The target was a bacterial HMA domain-containing protein.

Target sequence: MTKVVLSVPAIDCEHCEHAVTTALHPLAGVQSVKVDIEAKLVHLEFDEGQLSLAKVKSVLAEEDYPVESVATFR

Starting nanobody, numbered sequentially along the chain: EVQLVESGGGLVQAGGSLRLFCAASGFTLSDYGAAWLRQAPGKRREWVALITDDGNTMYADSVKDRFTISRDNAKNTVSLQMNSLKPEDTAIYFCARFADITFDLWGQGTQVTVSS

Predicted structure:
């Protein structure tokens, strides 16, 4: 399992949170998605064997929530 | 007692530099992520910089290339070097511990005021 935090500056409300979680939760390999609206951060835990970070970024960009930066946690 | 304490805030002229410090007590800061957030008057608190437990760093676009987050494991502190300060950087700056996808521990905040 891979844990990442994504900075997503377009997040500013609960509607944005819902849009992001709805886009990511159905992707194969996603274990958890949490959005911190105030910080504009998305925490994602996923299986890199099923889902690539590039695909995650692509999905969010298509929804008008482009990822600014990525940080990986242990 | 588990806590974070910020220091180093103050008044500085535009174009100047300031270094903030965040001291952790009651836990080992390097076992977690840590972040700086800020809140300007009348605005929502926003993330500024984050350092992971592995030492990876991430910055908001508004401060990229001007601010540097770093961690001193020997002193159990996180710091924020702020260069090329602008009036829009004026805010209360908070240190926070990042664990399990949340900011679960916060300092009291330190005021940074940038005059033009």
């Amino acid at each position: 399992m891979t844990k990442v935090v994504l900075s997503v500056p377009a997040i500013d409300c609960e509607h944005c949170e819902h849009a992001v979680t709805t886009a990511l939760h159905p992707l194969a390999g996603v274990q958890s998605v949490k959005v911190d609206i105030e910080a504009k951060l998305v925490h994602l835990e996923f299986d890199e064997g099923q889902l690539s970070l590039a695909k995650v970024k692509s999905v969010l960009a298509e929804e008008d929530y482009p990822v600014e930066s990525v940080a990986t946690f242990r | 007692e588990v806590q974070l304490v910020e220091s180093g805030g103050g008044l500085v002229q535009a174009g100047g530099s300031l270094r903030l410090f965040c001291a952790a007590s009651g836990f080992t800061l390097s076992d977690y992520g840590a972040a700086w957030l800020r809140q300007a008057p009348g605005k929502r608190r926003e993330w500024v910089a984050l350092i992971t437990d592995d030492g990876n760093t991430m910055y908001a676009d508004s401060v990229k290339d001007r601010f540097t987050i770093s961690r001193d494991n020997a002193k159990n502190t996180v710091s924020l070097q702020m260069n090329s300060l602008k009036p829009e950087d004026t805010a209360i700056y908070f240190c926070a511990r990042f664990a399990d996808i949340t900011f679960d521990l916060w300092g009291q905040g330190t005021q940074v005021t940038v005059s033009s």

All structures and binding effects described here were predicted by a model, and none was measured in an experiment.

The first variant carried T52Y in the binder's CDR2. The starting design had no reliably modelled binding position, so the threonine had no assignable partners. Predicted affinity decreased, and the starting design remained the incumbent. The variant could not be placed reliably either, leaving the loss unexplained.

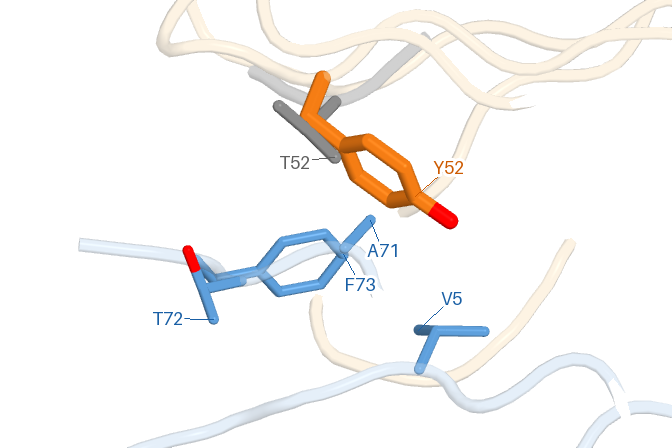
T52Y with target V5, A71, T72 and F73, showing the old side chain in gray, the new one in orange and target residues in blue. Dashes in these pictures mark polar contacts in a single prediction; the text follows the consensus of the predictions, so the two can differ.

F98Y added a hydroxyl to a CDR3 ring whose contacts were likewise unknown. Predicted affinity increased, and the variant became the incumbent. The complex now took a defined shape, with Y98 against target V5, H43 and F73. A hydrogen bond from Y98 to that histidine may have helped fix the orientation.

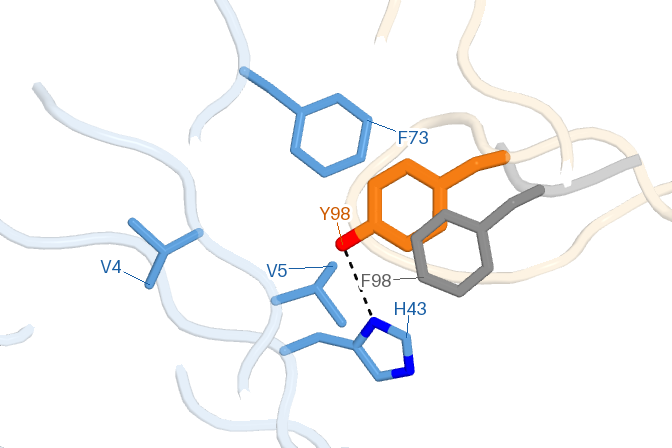
F98Y with target V4, V5, H43 and F73.

I101P replaced a CDR3 isoleucine that lay against target K3 and K34. The substitution decreased predicted affinity and was dropped. The binding position became uncertain again, perhaps because this version of the loop accommodated proline's constrained backbone poorly.

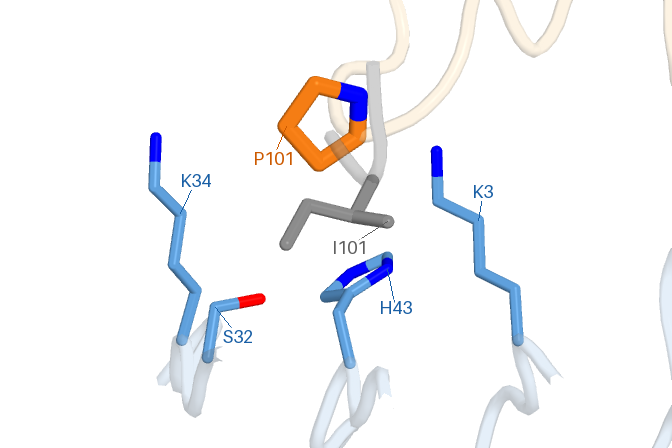
I101P with target K3, S32, K34 and H43.

D53F and D54M made two CDR2 aspartates hydrophobic. Both had touched target R74, D53 bonding to its backbone and D54 forming a salt bridge. A large decrease in predicted affinity followed, and the incumbent stood. No dependable complex emerged. Lost polar contacts or added bulk could have been responsible, at either position.

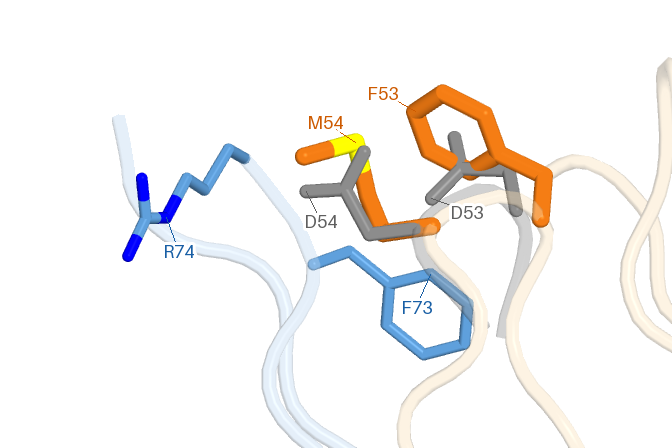
D53F and D54M with target F73 and R74.

D54A trimmed just the aspartate that formed the salt bridge with target R74. Predicted affinity increased, and the alanine was carried forward. A54 only grazed target T72, F73 and R74, but binder T52 now rested on T72 and hydrogen-bonded to its backbone, while the backbone of binder S30 bonded to R74. Some packing elsewhere was lost, including that of Y98 on target V5. The smaller residue probably let CDR2 settle better against the end of the target chain.

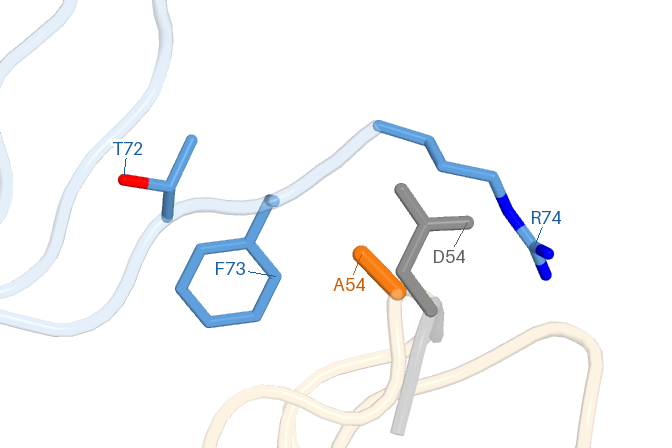
D54A with target T72, F73 and R74.

In CDR3, D100E was combined with I101P. D100 had no persistent partner, while I101 lay against target K34 and H43. The pair increased predicted affinity and joined the incumbent. P101 kept the isoleucine's partners and E100 reached target H43 and F73, although binder Y98 lost its hold on H43. Given proline's earlier result, its effect seemed to depend on context, whether the longer neighboring acid or the intervening D54A.

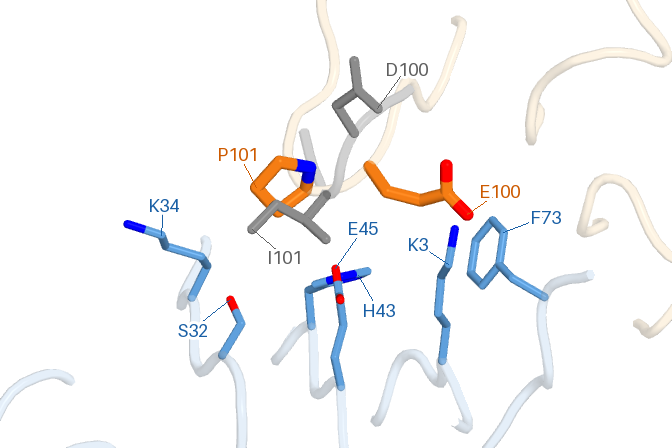
D100E and I101P with target K3, S32, K34, H43, E45 and F73.

S30G removed the side chain of a CDR1 serine that only brushed target R74. Predicted affinity was essentially unchanged, and serine was retained. Glycine made the same marginal contact, suggesting that the side chain contributed little.

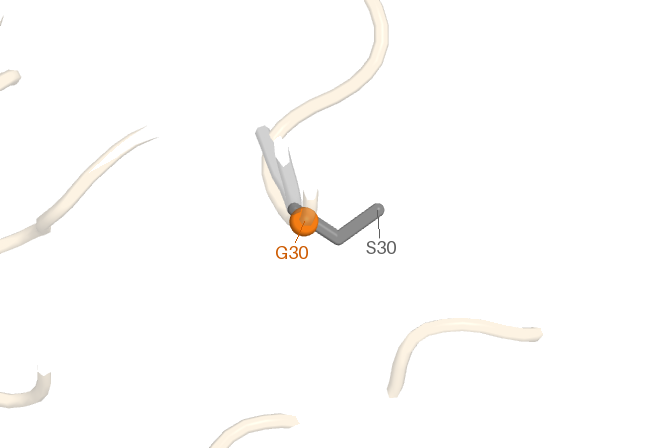
S30G, with no target residue near enough to be drawn.

P101N put a flexible, polar residue in place of the proline lying against target K34 and H43. Predicted affinity decreased, so proline stayed. Asparagine touched the same residues and Y98 regained its hydrogen bond to target H43, but binder E100 lost contact with target H43 and F73. In this background, proline may have helped position its neighbor.

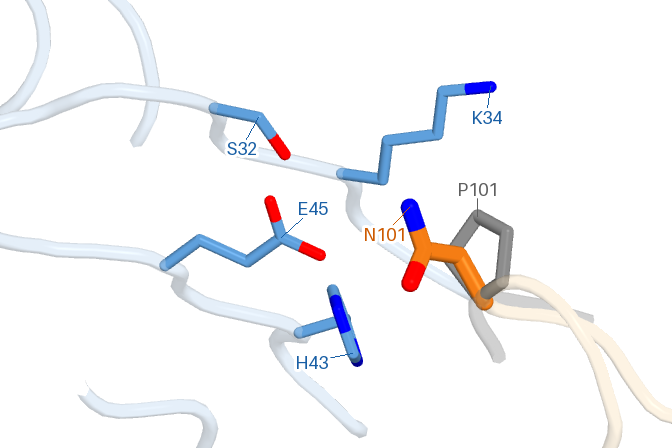
P101N with target S32, K34, H43 and E45.

The next variant paired G33E in CDR1 with T102K in CDR3. G33 had scarcely reached target F73, and T102 had no lasting contact. Predicted affinity increased greatly, and both substitutions were kept. E33 lay against target H43 and F73 and hydrogen-bonded to the histidine, whereas K102 found no stable partner. Binder L50 also gained contact with target L41, and binder D53 and A54 with F73. The contacts pointed to glutamate filling a space that glycine had left open, but neither substitution was tested alone.

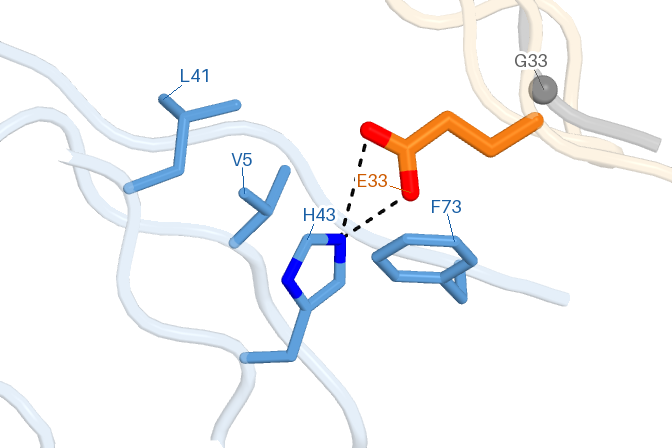
G33E with target V5, L41, H43 and F73.

E100Y replaced a glutamate that by now formed a salt bridge with target K3 and leaned on target K34. The result was a decrease in predicted affinity, and E100 was retained. Tyrosine touched target S32 instead. An acid apparently suited the two lysines better than a neutral ring did.

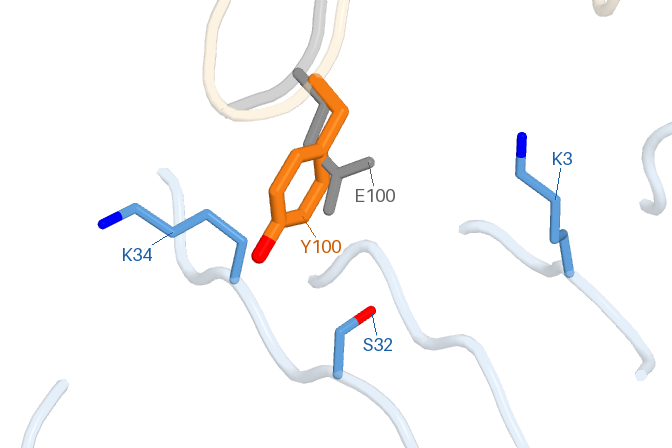
E100Y with target K3, S32 and K34.

A54V enlarged the CDR2 alanine that sat against target F73 and R74. Predicted affinity decreased sharply, and the variant was set aside. Valine kept both partners, but the adjacent binder D53 lost its packing against them. Branching so near the backbone probably disturbed the fit of the loop.

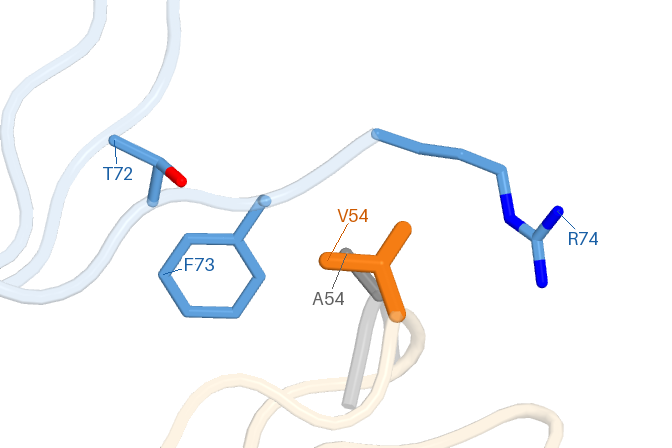
A54V with target T72, F73 and R74.

T52A shortened a threonine that contacted target A71, T72 and F73 and hydrogen-bonded to the T72 backbone. The decrease in predicted affinity was large, and threonine stayed. Alanine held no steady contact. Binder L50 also parted from target V5 and L41, and binder E33 from F73, suggesting that T52 anchored its surroundings.

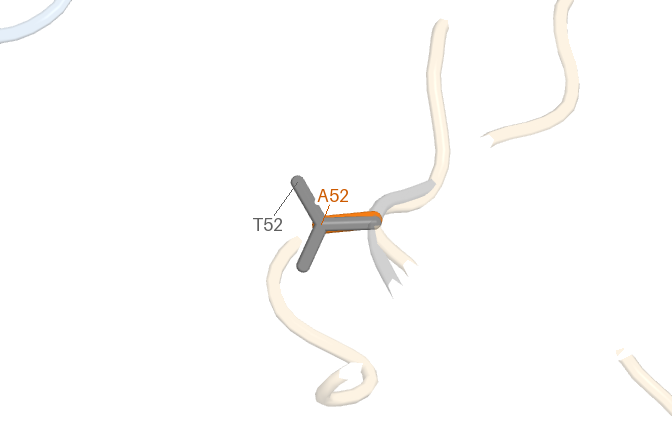
T52A, with the old binder laid onto the new pose and no target residue near enough to be drawn.

N56P replaced another CDR2 residue that hydrogen-bonded to the backbone of target T72. Predicted affinity decreased steeply, leaving the incumbent in place. Proline merely skimmed target A71 and T72, and binder D53 lost contact with target F73. Proline cannot donate a hydrogen bond, and its ring may also have distorted the loop.

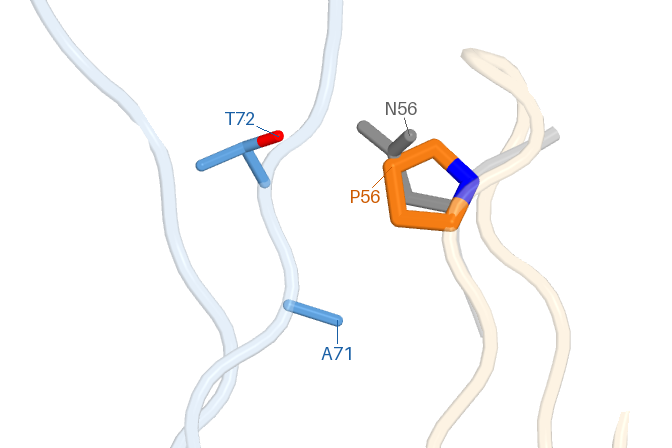
N56P with target A71 and T72.

T52S kept a hydroxyl but removed the methyl group from the threonine lying along target A71, T72 and F73. This greatly decreased predicted affinity and was not adopted. The binder could no longer be placed with confidence. Together with the alanine variant, the result suggested that a hydroxyl alone was insufficient and that threonine's branched shape mattered for packing or for aiming the bond.

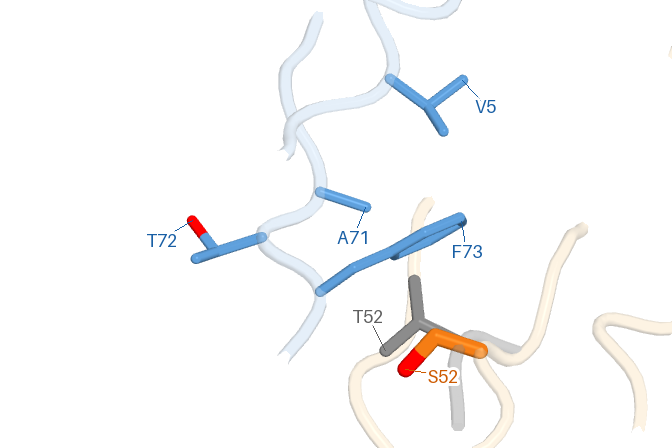
T52S with target V5, A71, T72 and F73.

A54F and N56S together altered the alanine beside target F73 and R74 and the asparagine bonded to target T72. Predicted affinity showed a large decrease, and neither was kept. S56 preserved the backbone bond and F54 kept alanine's partners, but binder D53 lost its packing on F73. Crowding at position 54 was a plausible cause, as with valine, though serine's share was unknown.

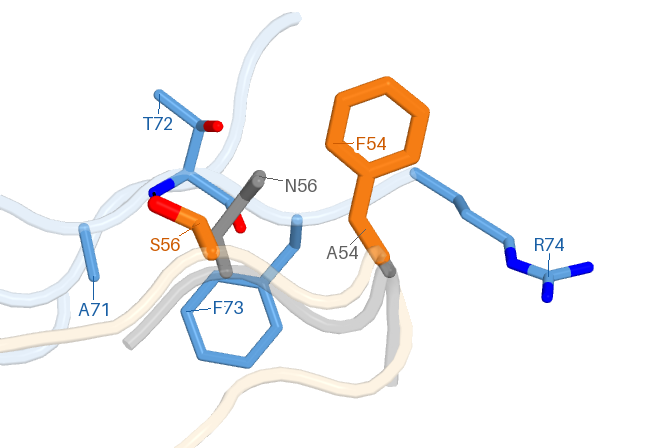
A54F and N56S with target A71, T72, F73 and R74.

N56S was also paired with E33A, changing both the asparagine bonded to target T72 and the glutamate that engaged target H43 and F73. Predicted affinity decreased, and the incumbent was unchanged. S56 kept the bond and lay against target A71 and T72, while A33 touched only F73. Losing the hydrogen bond to H43 was a likely cost, although the variant did not isolate it.

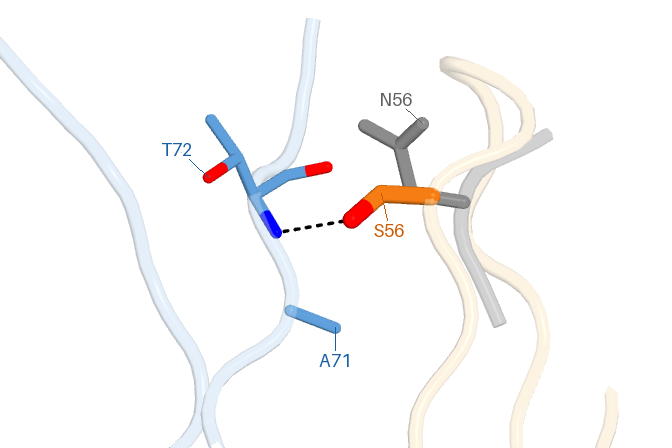
N56S with target A71 and T72.

Another variant combined A54L with N56S, again at the positions facing target F73 and R74 and the T72 backbone. It decreased predicted affinity and was not carried forward. Leucine touched all three residues and serine kept the backbone bond, but binder E33, L50 and T52 lost packing on target F73, L41 and A71, respectively. With S56 present in both, leucine cost less than phenylalanine had, yet its bulk still seemed to unsettle nearby contacts.

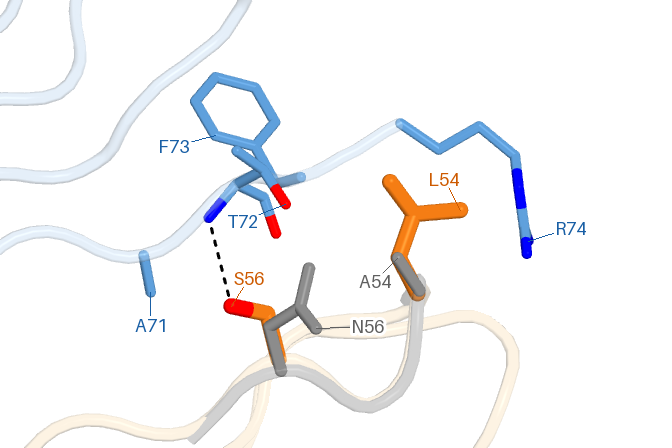
A54L and N56S with target A71, T72, F73 and R74.

The best design overall carried G33E, D54A, F98Y, D100E, I101P and T102K. Its predicted affinity was far higher than that of the starting design, and its interface was modelled with confidence.

Final sequence: EVQLVESGGGLVQAGGSLRLFCAASGFTLSDYEAAWLRQAPGKRREWVALITDAGNTMYADSVKDRFTISRDNAKNTVSLQMNSLKPEDTAIYFCARYAEPKFDLWGQGTQVTVSS

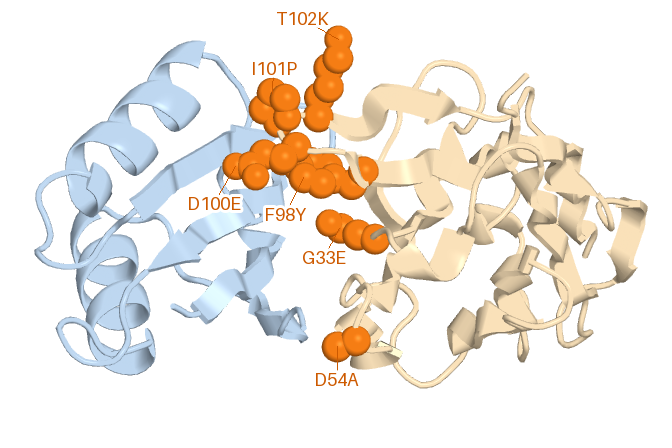
The whole final complex, with the target in pale blue, the binder in pale orange and side chains that differ from the start as orange spheres.

For this target, the predictions favored a CDR2 fitted closely to target residues A71 through R74. That meant threonine at binder position 52, a small alanine at 54 and a hydrogen-bonding residue such as asparagine at 56, with D53 left free to meet target F73 and R74. Around target H43 they favored tyrosine at binder position 98 and, on the evidence of paired substitutions, glutamate at 33. Near target K3 and K34 they favored glutamate at 100, accompanied by proline at 101.

Binder W47, L50, M58 and F103 covered the target face around V5, S7 and L41, and binder R45 formed a salt bridge with target E38, but these positions were never varied. The substitutions that the predictions counted against most heavily all lay in CDR2: shrinking T52, placing valine at 54 or proline at 56, and pairs that brought in a phenylalanine at 53 or 54.